Q: My target is a bacterial glutaredoxin-related protein: MMRVIIYTTPTCRSCGVAKQFLAERGVGFTEYDISKDQKKMVELVSRTGRASVPIIEIDGDFIVGFDKHRLAKKLGLL
My starting nanobody, numbered sequentially along its chain: QVQLVESGGGVVQPGRSLRLSCAASGSTSRIKLMGWYRQAPGKQRELVASIDVGTGSTNYADSVKGRFTISRDNSKNTMYLQMNSLKPEDTAVYYCYALVLSSPDILSSDAYLYWGQGTQVTVSS

The predicted pose of the binder on its target:
């Protein structure tokens, strides 16, 4: 199965939209709140150059920001 | 635009202590996190300890909890790692890092990592 991870903060409105998009399509995911996980924040910035959420990781590949079309395509839903 | 200079590494016997220092200079006003990674020969770089510059909240790798203490001198932009009860497994190059946000908002679009040059710690009898 695809491993889907979403990186969020509590104040990120578009993170909620991204999670709802995944949930509506039956896609399971793991969520990390990077405002509370210093190790994950460093790892994320090291791999992407960004701390701006949402960031969605699918099988080790990163999508920065929420783009419905790009996300659906990567998940094989188009 | 952040420069990091480590000091305090060396060769010590097991059970002894070392204190590493990391002095930050340049554009330091937006540093969010500072901390230490280490890399032993043939291994990937691993997190040792980190501190949130704003809140003082700390995080440690399980392998060093109770032995290492990270701290920061707020007046000098200098971070320290007190390493007690050193073991041969702690032998590595220790790197200071700083994570800098492009804006004060945690939702900034850009973030940067800066690394020091590393300081060798060798624990051997």
Where do they meet?

A: At a target helix bearing Gln38, Met41, Val42 and Val45, and the following loop. The binder's CDR2 meets target Gln38, CDR1 reaches Met41, and CDR3 covers the valines and loop. All structures and binding effects here are computational predictions, not measurements.

Q: Is the binder substitution p.Tyr97Gln harmful or helpful?

A: Helpful, by prediction, so this design becomes the current lead. In CDR3, tyrosine rests against target Val42, whereas glutamine only grazes it. Binder Tyr37 also loses that valine, but binder Ser109 gains a backbone hydrogen bond with target Ala51, suggesting CDR3 settles better.

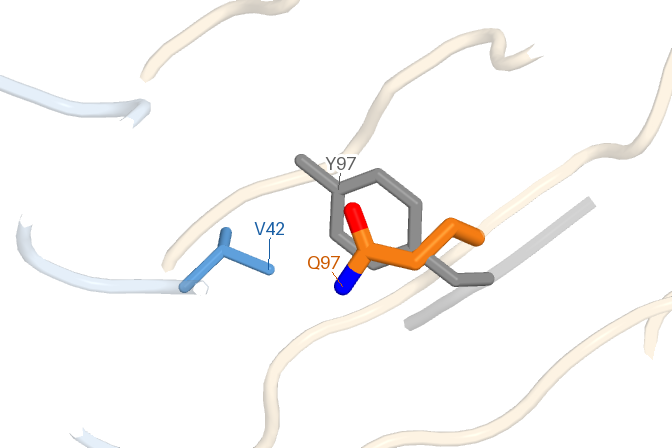
p.Tyr97Gln beside target Val42, with the old side chain gray, the new orange and target residues blue. Each close-up shows one of several predicted models, with close polar atoms joined by dashes; the description keeps to bonds found in a majority of the models.

Q: Should p.Asp52Gly/p.Leu107Pro keep, gain or lose binding?

A: It is expected to lose binding. Binder position 52 still skims target Gln38, but Pro107 gives up leucine's light contacts, and binder Leu33 leaves target Met41. Either substitution could be responsible.

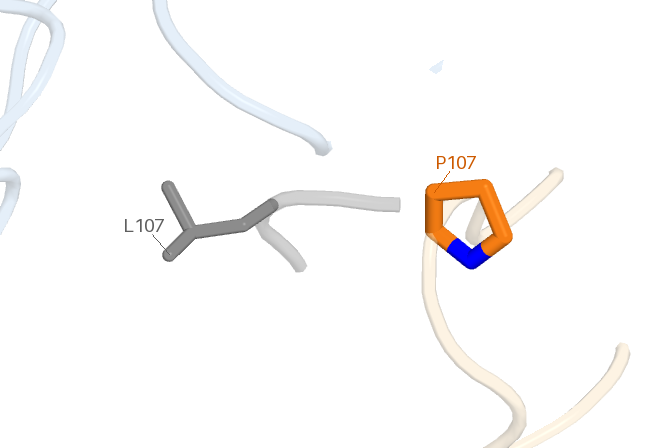
p.Leu107Pro, with the old binder laid onto the new pose and no target residue close enough to draw.

Q: Which direction does binding move with p.Lys32Ala/p.Ile106Val?

A: Sharply downward, in the prediction. In the lead, binder Lys32 lies against target Met41, while binder Ile106 touches target Ile34 and pairs backbones with Ser52. Both side chains shrink, and no reliable pose remains to show which matters.

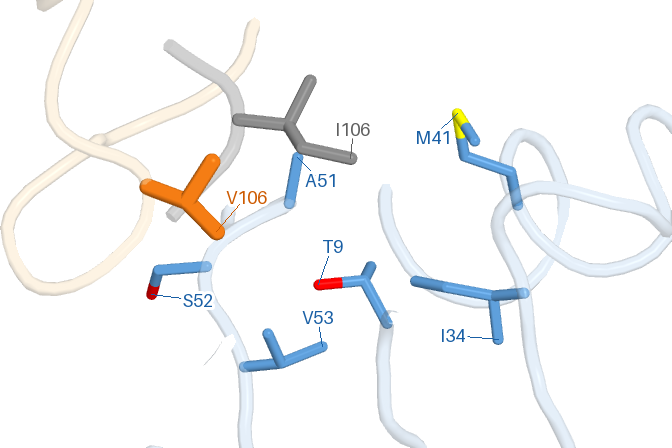
p.Ile106Val near target Ile34, Met41 and Ser52.

Q: Would I regret ordering p.Ile106Leu/p.Leu107Asp/p.Ser108Phe?

A: Probably; predicted binding gets worse. Binder position 106 loses its hold on target Ile34 and Ser52, while binder Asp107 and Phe108 make only glancing contacts, like their predecessors. Binder Ser50 also loses packing against target Gln38.

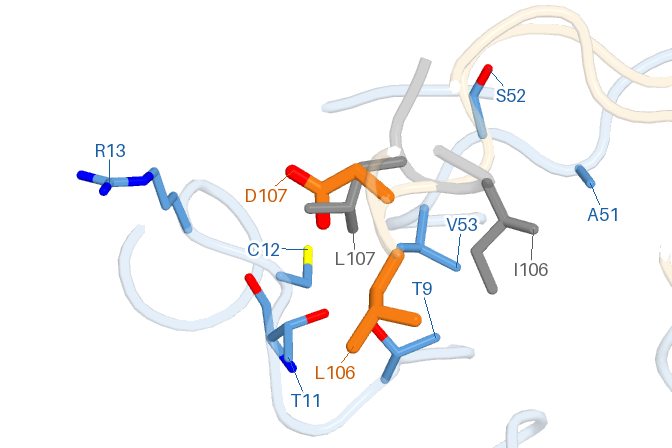
p.Ile106Leu/p.Leu107Asp near target Thr9, Cys12, Arg13 and Ser52.

Q: Does p.Ala111Tyr/p.Leu113Val gain or lose affinity against the current lead?

A: It loses much of its predicted affinity, and its placement is uncertain. The lead's Ala111 sits against target Val45, and its Leu113 spans target Val42, Val45 and Ser46. Tyrosine may crowd this patch, or valine may underfill it.

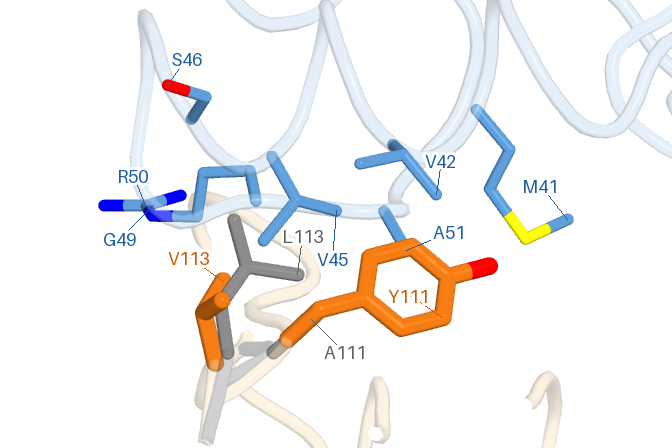
p.Ala111Tyr/p.Leu113Val laid onto the earlier pose, near target Val42, Val45 and Ser46.

Q: Is p.Leu99Val harmful or helpful?

A: Very harmful, as modelled. Binder Leu99 bridges the hydrophobic target residues Met41, Val42 and Val45. Shorter valine probably cannot span them, and no dependable complex emerges.

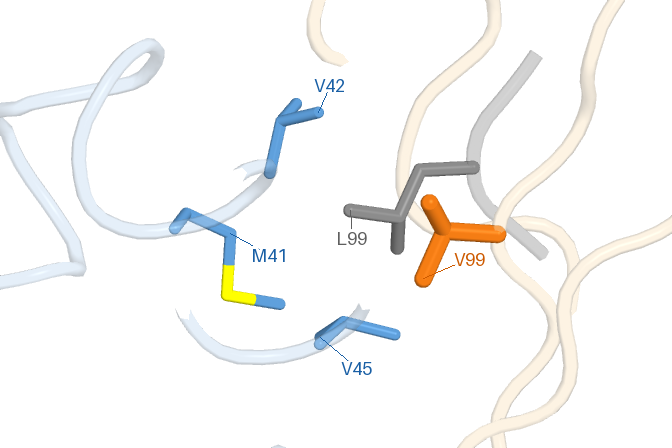
p.Leu99Val facing target Met41, Val42 and Val45.

Q: Is p.Thr58Ser/p.Leu107Glu expected to keep, gain or lose binding?

A: It is expected to gain, and becomes the current lead. Where leucine only brushed the surface, binder Glu107 hydrogen-bonds to target Thr9, Thr11 and the backbones of Cys12 and Val53, plausibly suiting this polar edge. Binder position 58 still grazes target Gln38, but its neighbour Asn59 gains packing and a hydrogen bond there, so either substitution may contribute.

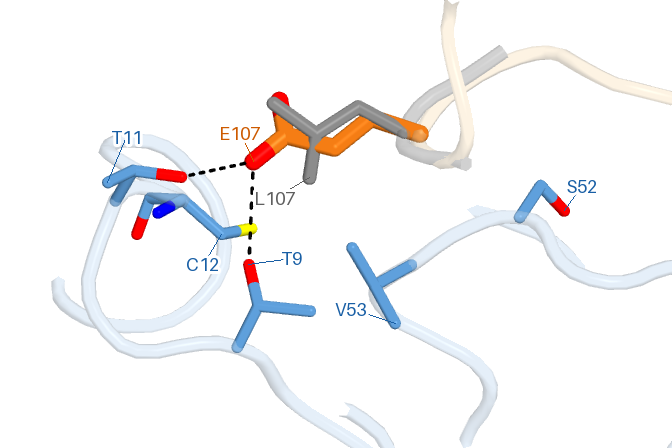
p.Leu107Glu among target Thr9, Thr11, Cys12 and Val53.

Q: Which way does binding move with p.Arg30Tyr/p.Ile51Ser/p.Ser57Leu?

A: Upward, by prediction, and all three carry forward. Binder position 51 gains a backbone hydrogen bond to target Gln38, position 57 keeps one, and position 30 still lacks steady contact. Binder Asn59 and Ala111 gain contacts with target Lys36 and Arg50, respectively, perhaps offsetting binder Glu107's lost bonds to the threonines.

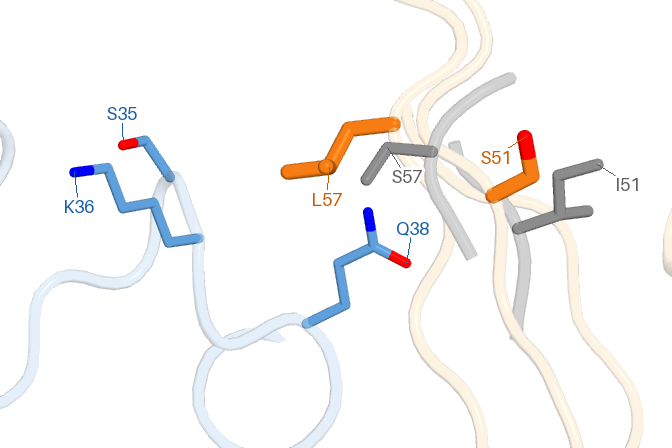
p.Ile51Ser/p.Ser57Leu beside target Ser35, Lys36 and Gln38.

Q: Is p.Ser58Ala/p.Leu99Ala/p.Ser109Thr something I'd regret ordering?

A: Probably; computed binding is far worse, with no trustworthy pose. Binder Ser58 only skims target Gln38, and binder Ser109 bonds to target Arg50 through backbone. Losing binder Leu99's hydrophobic packing is the likeliest cause, though it is not isolated here.

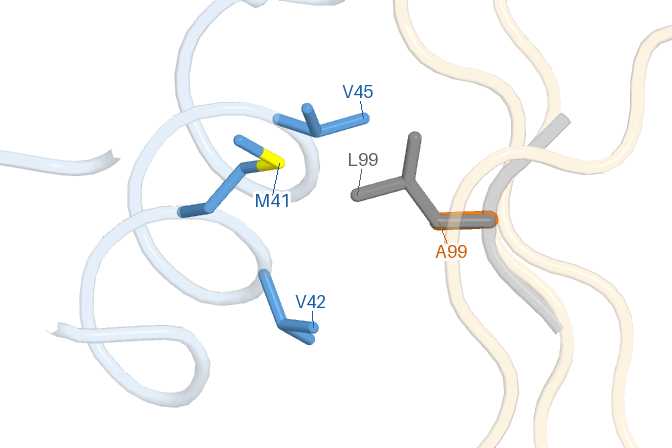
p.Leu99Ala laid onto the earlier pose, facing target Met41, Val42 and Val45.

Q: Explain whether p.Ser50Lys/p.Glu107Pro gains or loses affinity.

A: Predicted affinity falls steeply, and the binder cannot be placed reliably. Its small Ser50 hydrogen-bonds to target Gln38, where lysine may not fit. Its Glu107 now only grazes target Arg50 and Ser52, but proline could distort CDR3.

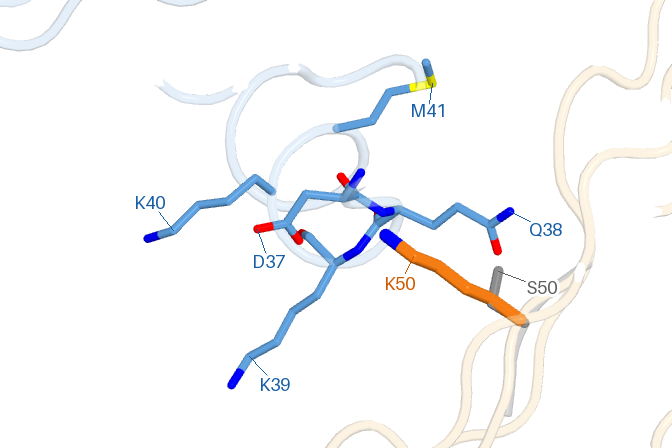
p.Ser50Lys laid onto the earlier pose, near target Gln38 and Lys39.

Q: Is p.Asp52Tyr harmful or helpful?

A: Very harmful, the prediction says. Unlike aspartate, which hardly reaches the target, tyrosine bonds to target Ile34's backbone and presses against Ser35, Gln38 and Met41. However, binder Ser50 and Ser51 lose their hydrogen bonds to target Gln38, and binder Leu33 loses target Met41. The ring seems to displace better contacts than it adds.

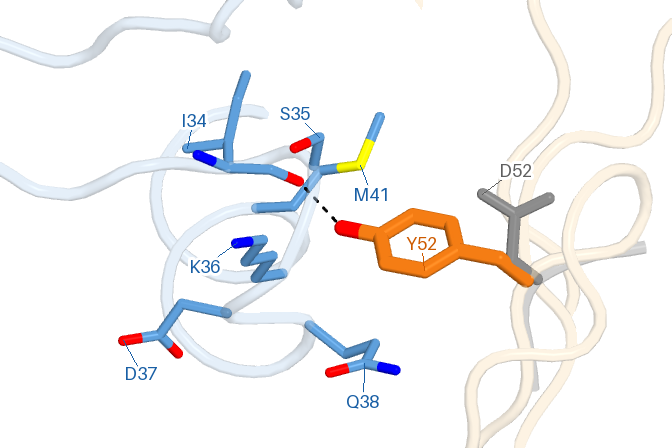
p.Asp52Tyr among target Ile34, Ser35, Gln38 and Met41.

Q: Should p.Ser51Gly/p.Ser58Lys/p.Leu113His keep, gain or lose binding?

A: A large loss is expected, with no clear pose. Two substitutions alter CDR2 beside target Gln38, while the third puts polar histidine where leucine covers target Val42 and Val45. Their effects cannot be separated.

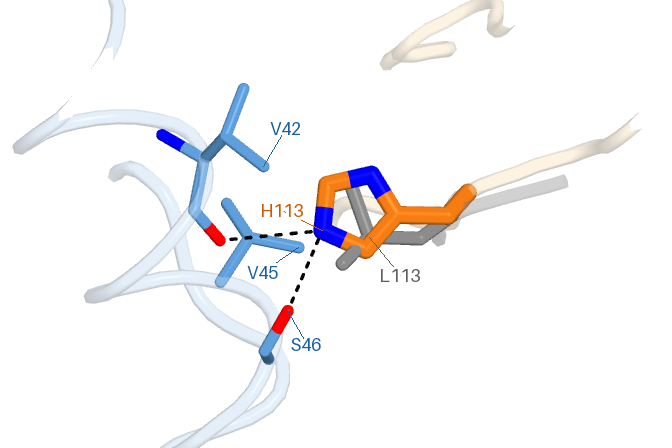
p.Leu113His beside target Val42, Val45 and Ser46.

Q: Which direction does binding move with p.Leu99Arg?

A: Far downward, as computed, leaving no credible complex. A long, charged side chain probably suits target Met41, Val42 and Val45 much less than leucine does.

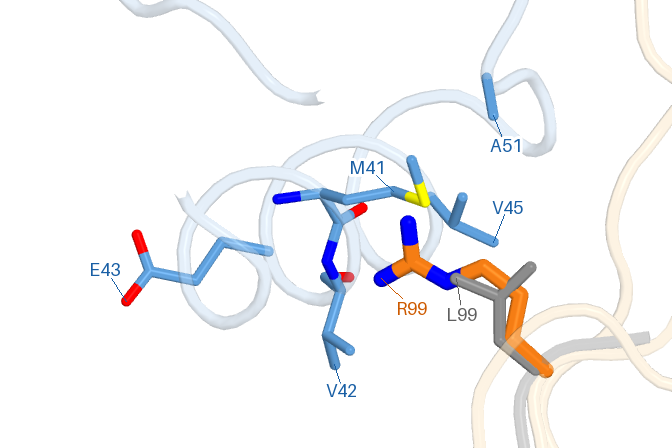
p.Leu99Arg laid onto the earlier pose, near target Met41, Val42 and Val45.

Q: Would I regret ordering p.Ala111Ser?

A: Probably; predicted binding is much worse. Serine keeps alanine's packing against target Val45 and Arg50 and its backbone bond with Gly49, so the contacts don't explain it. Burying a hydroxyl may be costly.

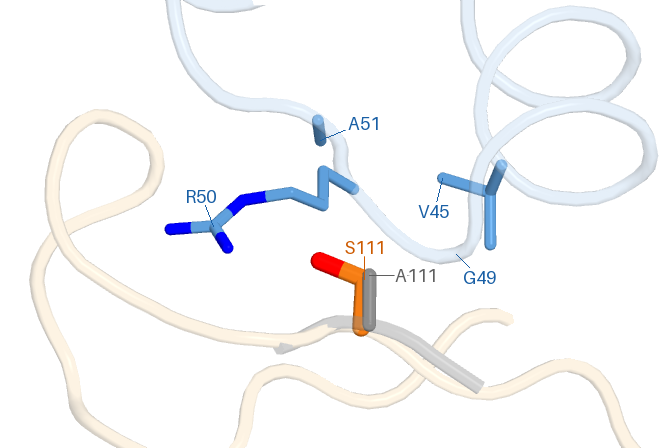
p.Ala111Ser beside target Val45, Gly49 and Arg50.

Q: Does p.Leu33Ile gain or lose affinity?

A: It loses heavily in modelled affinity. Both isomers contact target Gln38 and Met41, but binder Ser50 and Ser51 each lose a contact with that glutamine, and binder Asn59 loses its bond to target Lys36. Branching nearer the CDR1 backbone may nudge CDR2 aside.

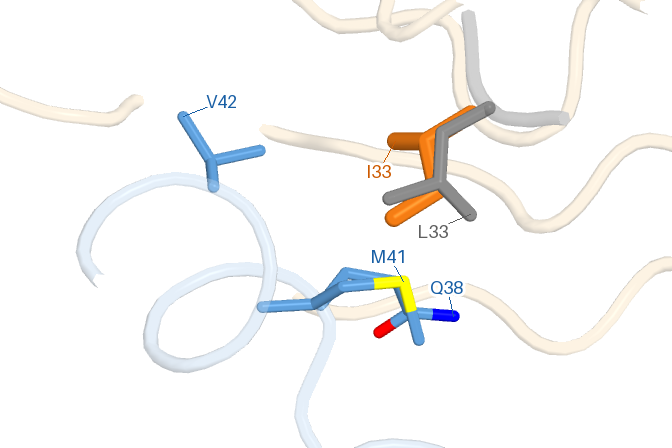
p.Leu33Ile facing target Gln38, Met41 and Val42.

Q: Is p.Glu107Gln harmful or helpful?

A: Helpful, by prediction, making this the current lead. Where glutamate only brushed the target loop, binder Gln107 makes a backbone hydrogen bond to target Arg50, rests against Ser52 and bonds to Val53's backbone. A neutral amide can donate as well as accept hydrogen bonds, which may suit exposed backbone.

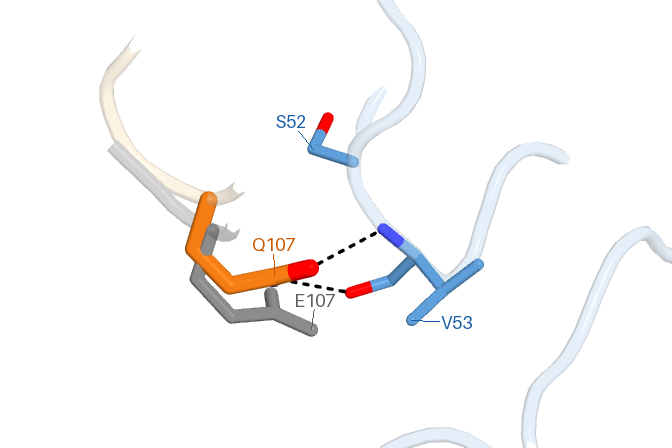
p.Glu107Gln beside target Ser52 and Val53.

Q: Is p.Gln97Leu/p.Leu99Met/p.Ala111Tyr likely to keep, gain or lose binding?

A: A large loss is predicted, without a convincing pose. In the lead, binder Gln97 now rests on target Val42, while binder Leu99 and Ala111 share target Val45. Reshaping all three probably spoils the fit, though none can be blamed alone.

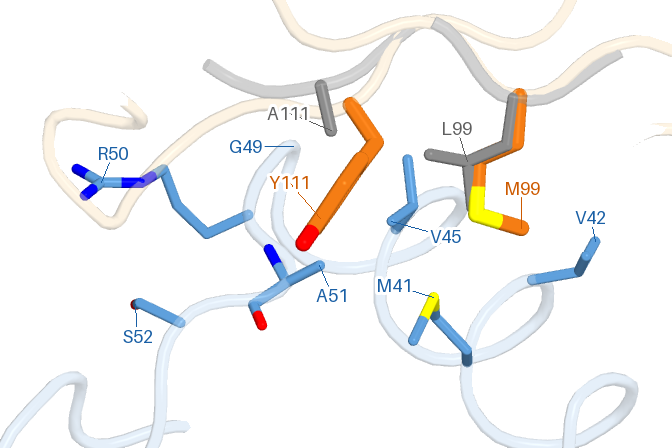
p.Leu99Met/p.Ala111Tyr laid onto the earlier pose, near target Met41, Val45 and Arg50.

Q: Which design is best overall?

A: The one carrying p.Arg30Tyr/p.Ile51Ser/p.Ser57Leu/p.Thr58Ser/p.Tyr97Gln/p.Leu107Gln. It has a confidently modelled interface and is predicted to bind far better than the start.
Its sequence: QVQLVESGGGVVQPGRSLRLSCAASGSTSYIKLMGWYRQAPGKQRELVASSDVGTGLSNYADSVKGRFTISRDNSKNTMYLQMNSLKPEDTAVYYCQALVLSSPDIQSSDAYLYWGQGTQVTVSS

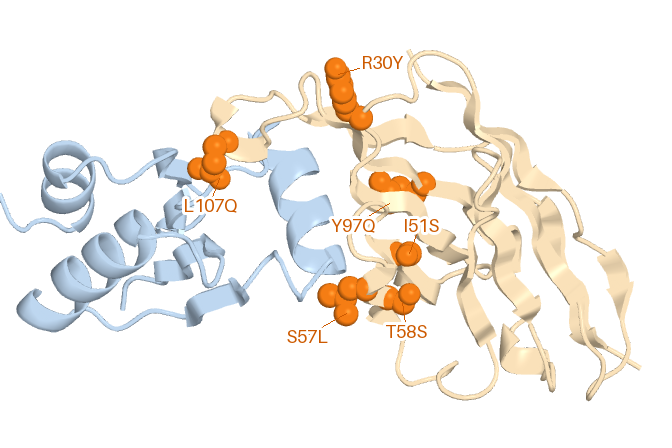
The final complex, with the target pale blue, the binder pale orange and side chains differing from the start as orange spheres.

Q: What does this target want from a binder?

A: The predictions favor closely fitted hydrophobic side chains over target Met41, Val42 and Val45: binder Leu33, Leu99, Ala111 and, less certainly, Leu113. They favor hydrogen bonds around target Gln38, from binder Ser50 and Asn59 and the backbone at 51 and 57. Glutamine is preferred over tyrosine at binder position 97, and over glutamate at 107, beside the target loop.

In the binder, they argue against shortening or charging position 99, tyrosine at 52, and even conservative swaps to isoleucine at 33 or serine at 111. Proline at 107, lysine at 50 and tyrosine at 111 also look risky, though they appear only alongside other substitutions.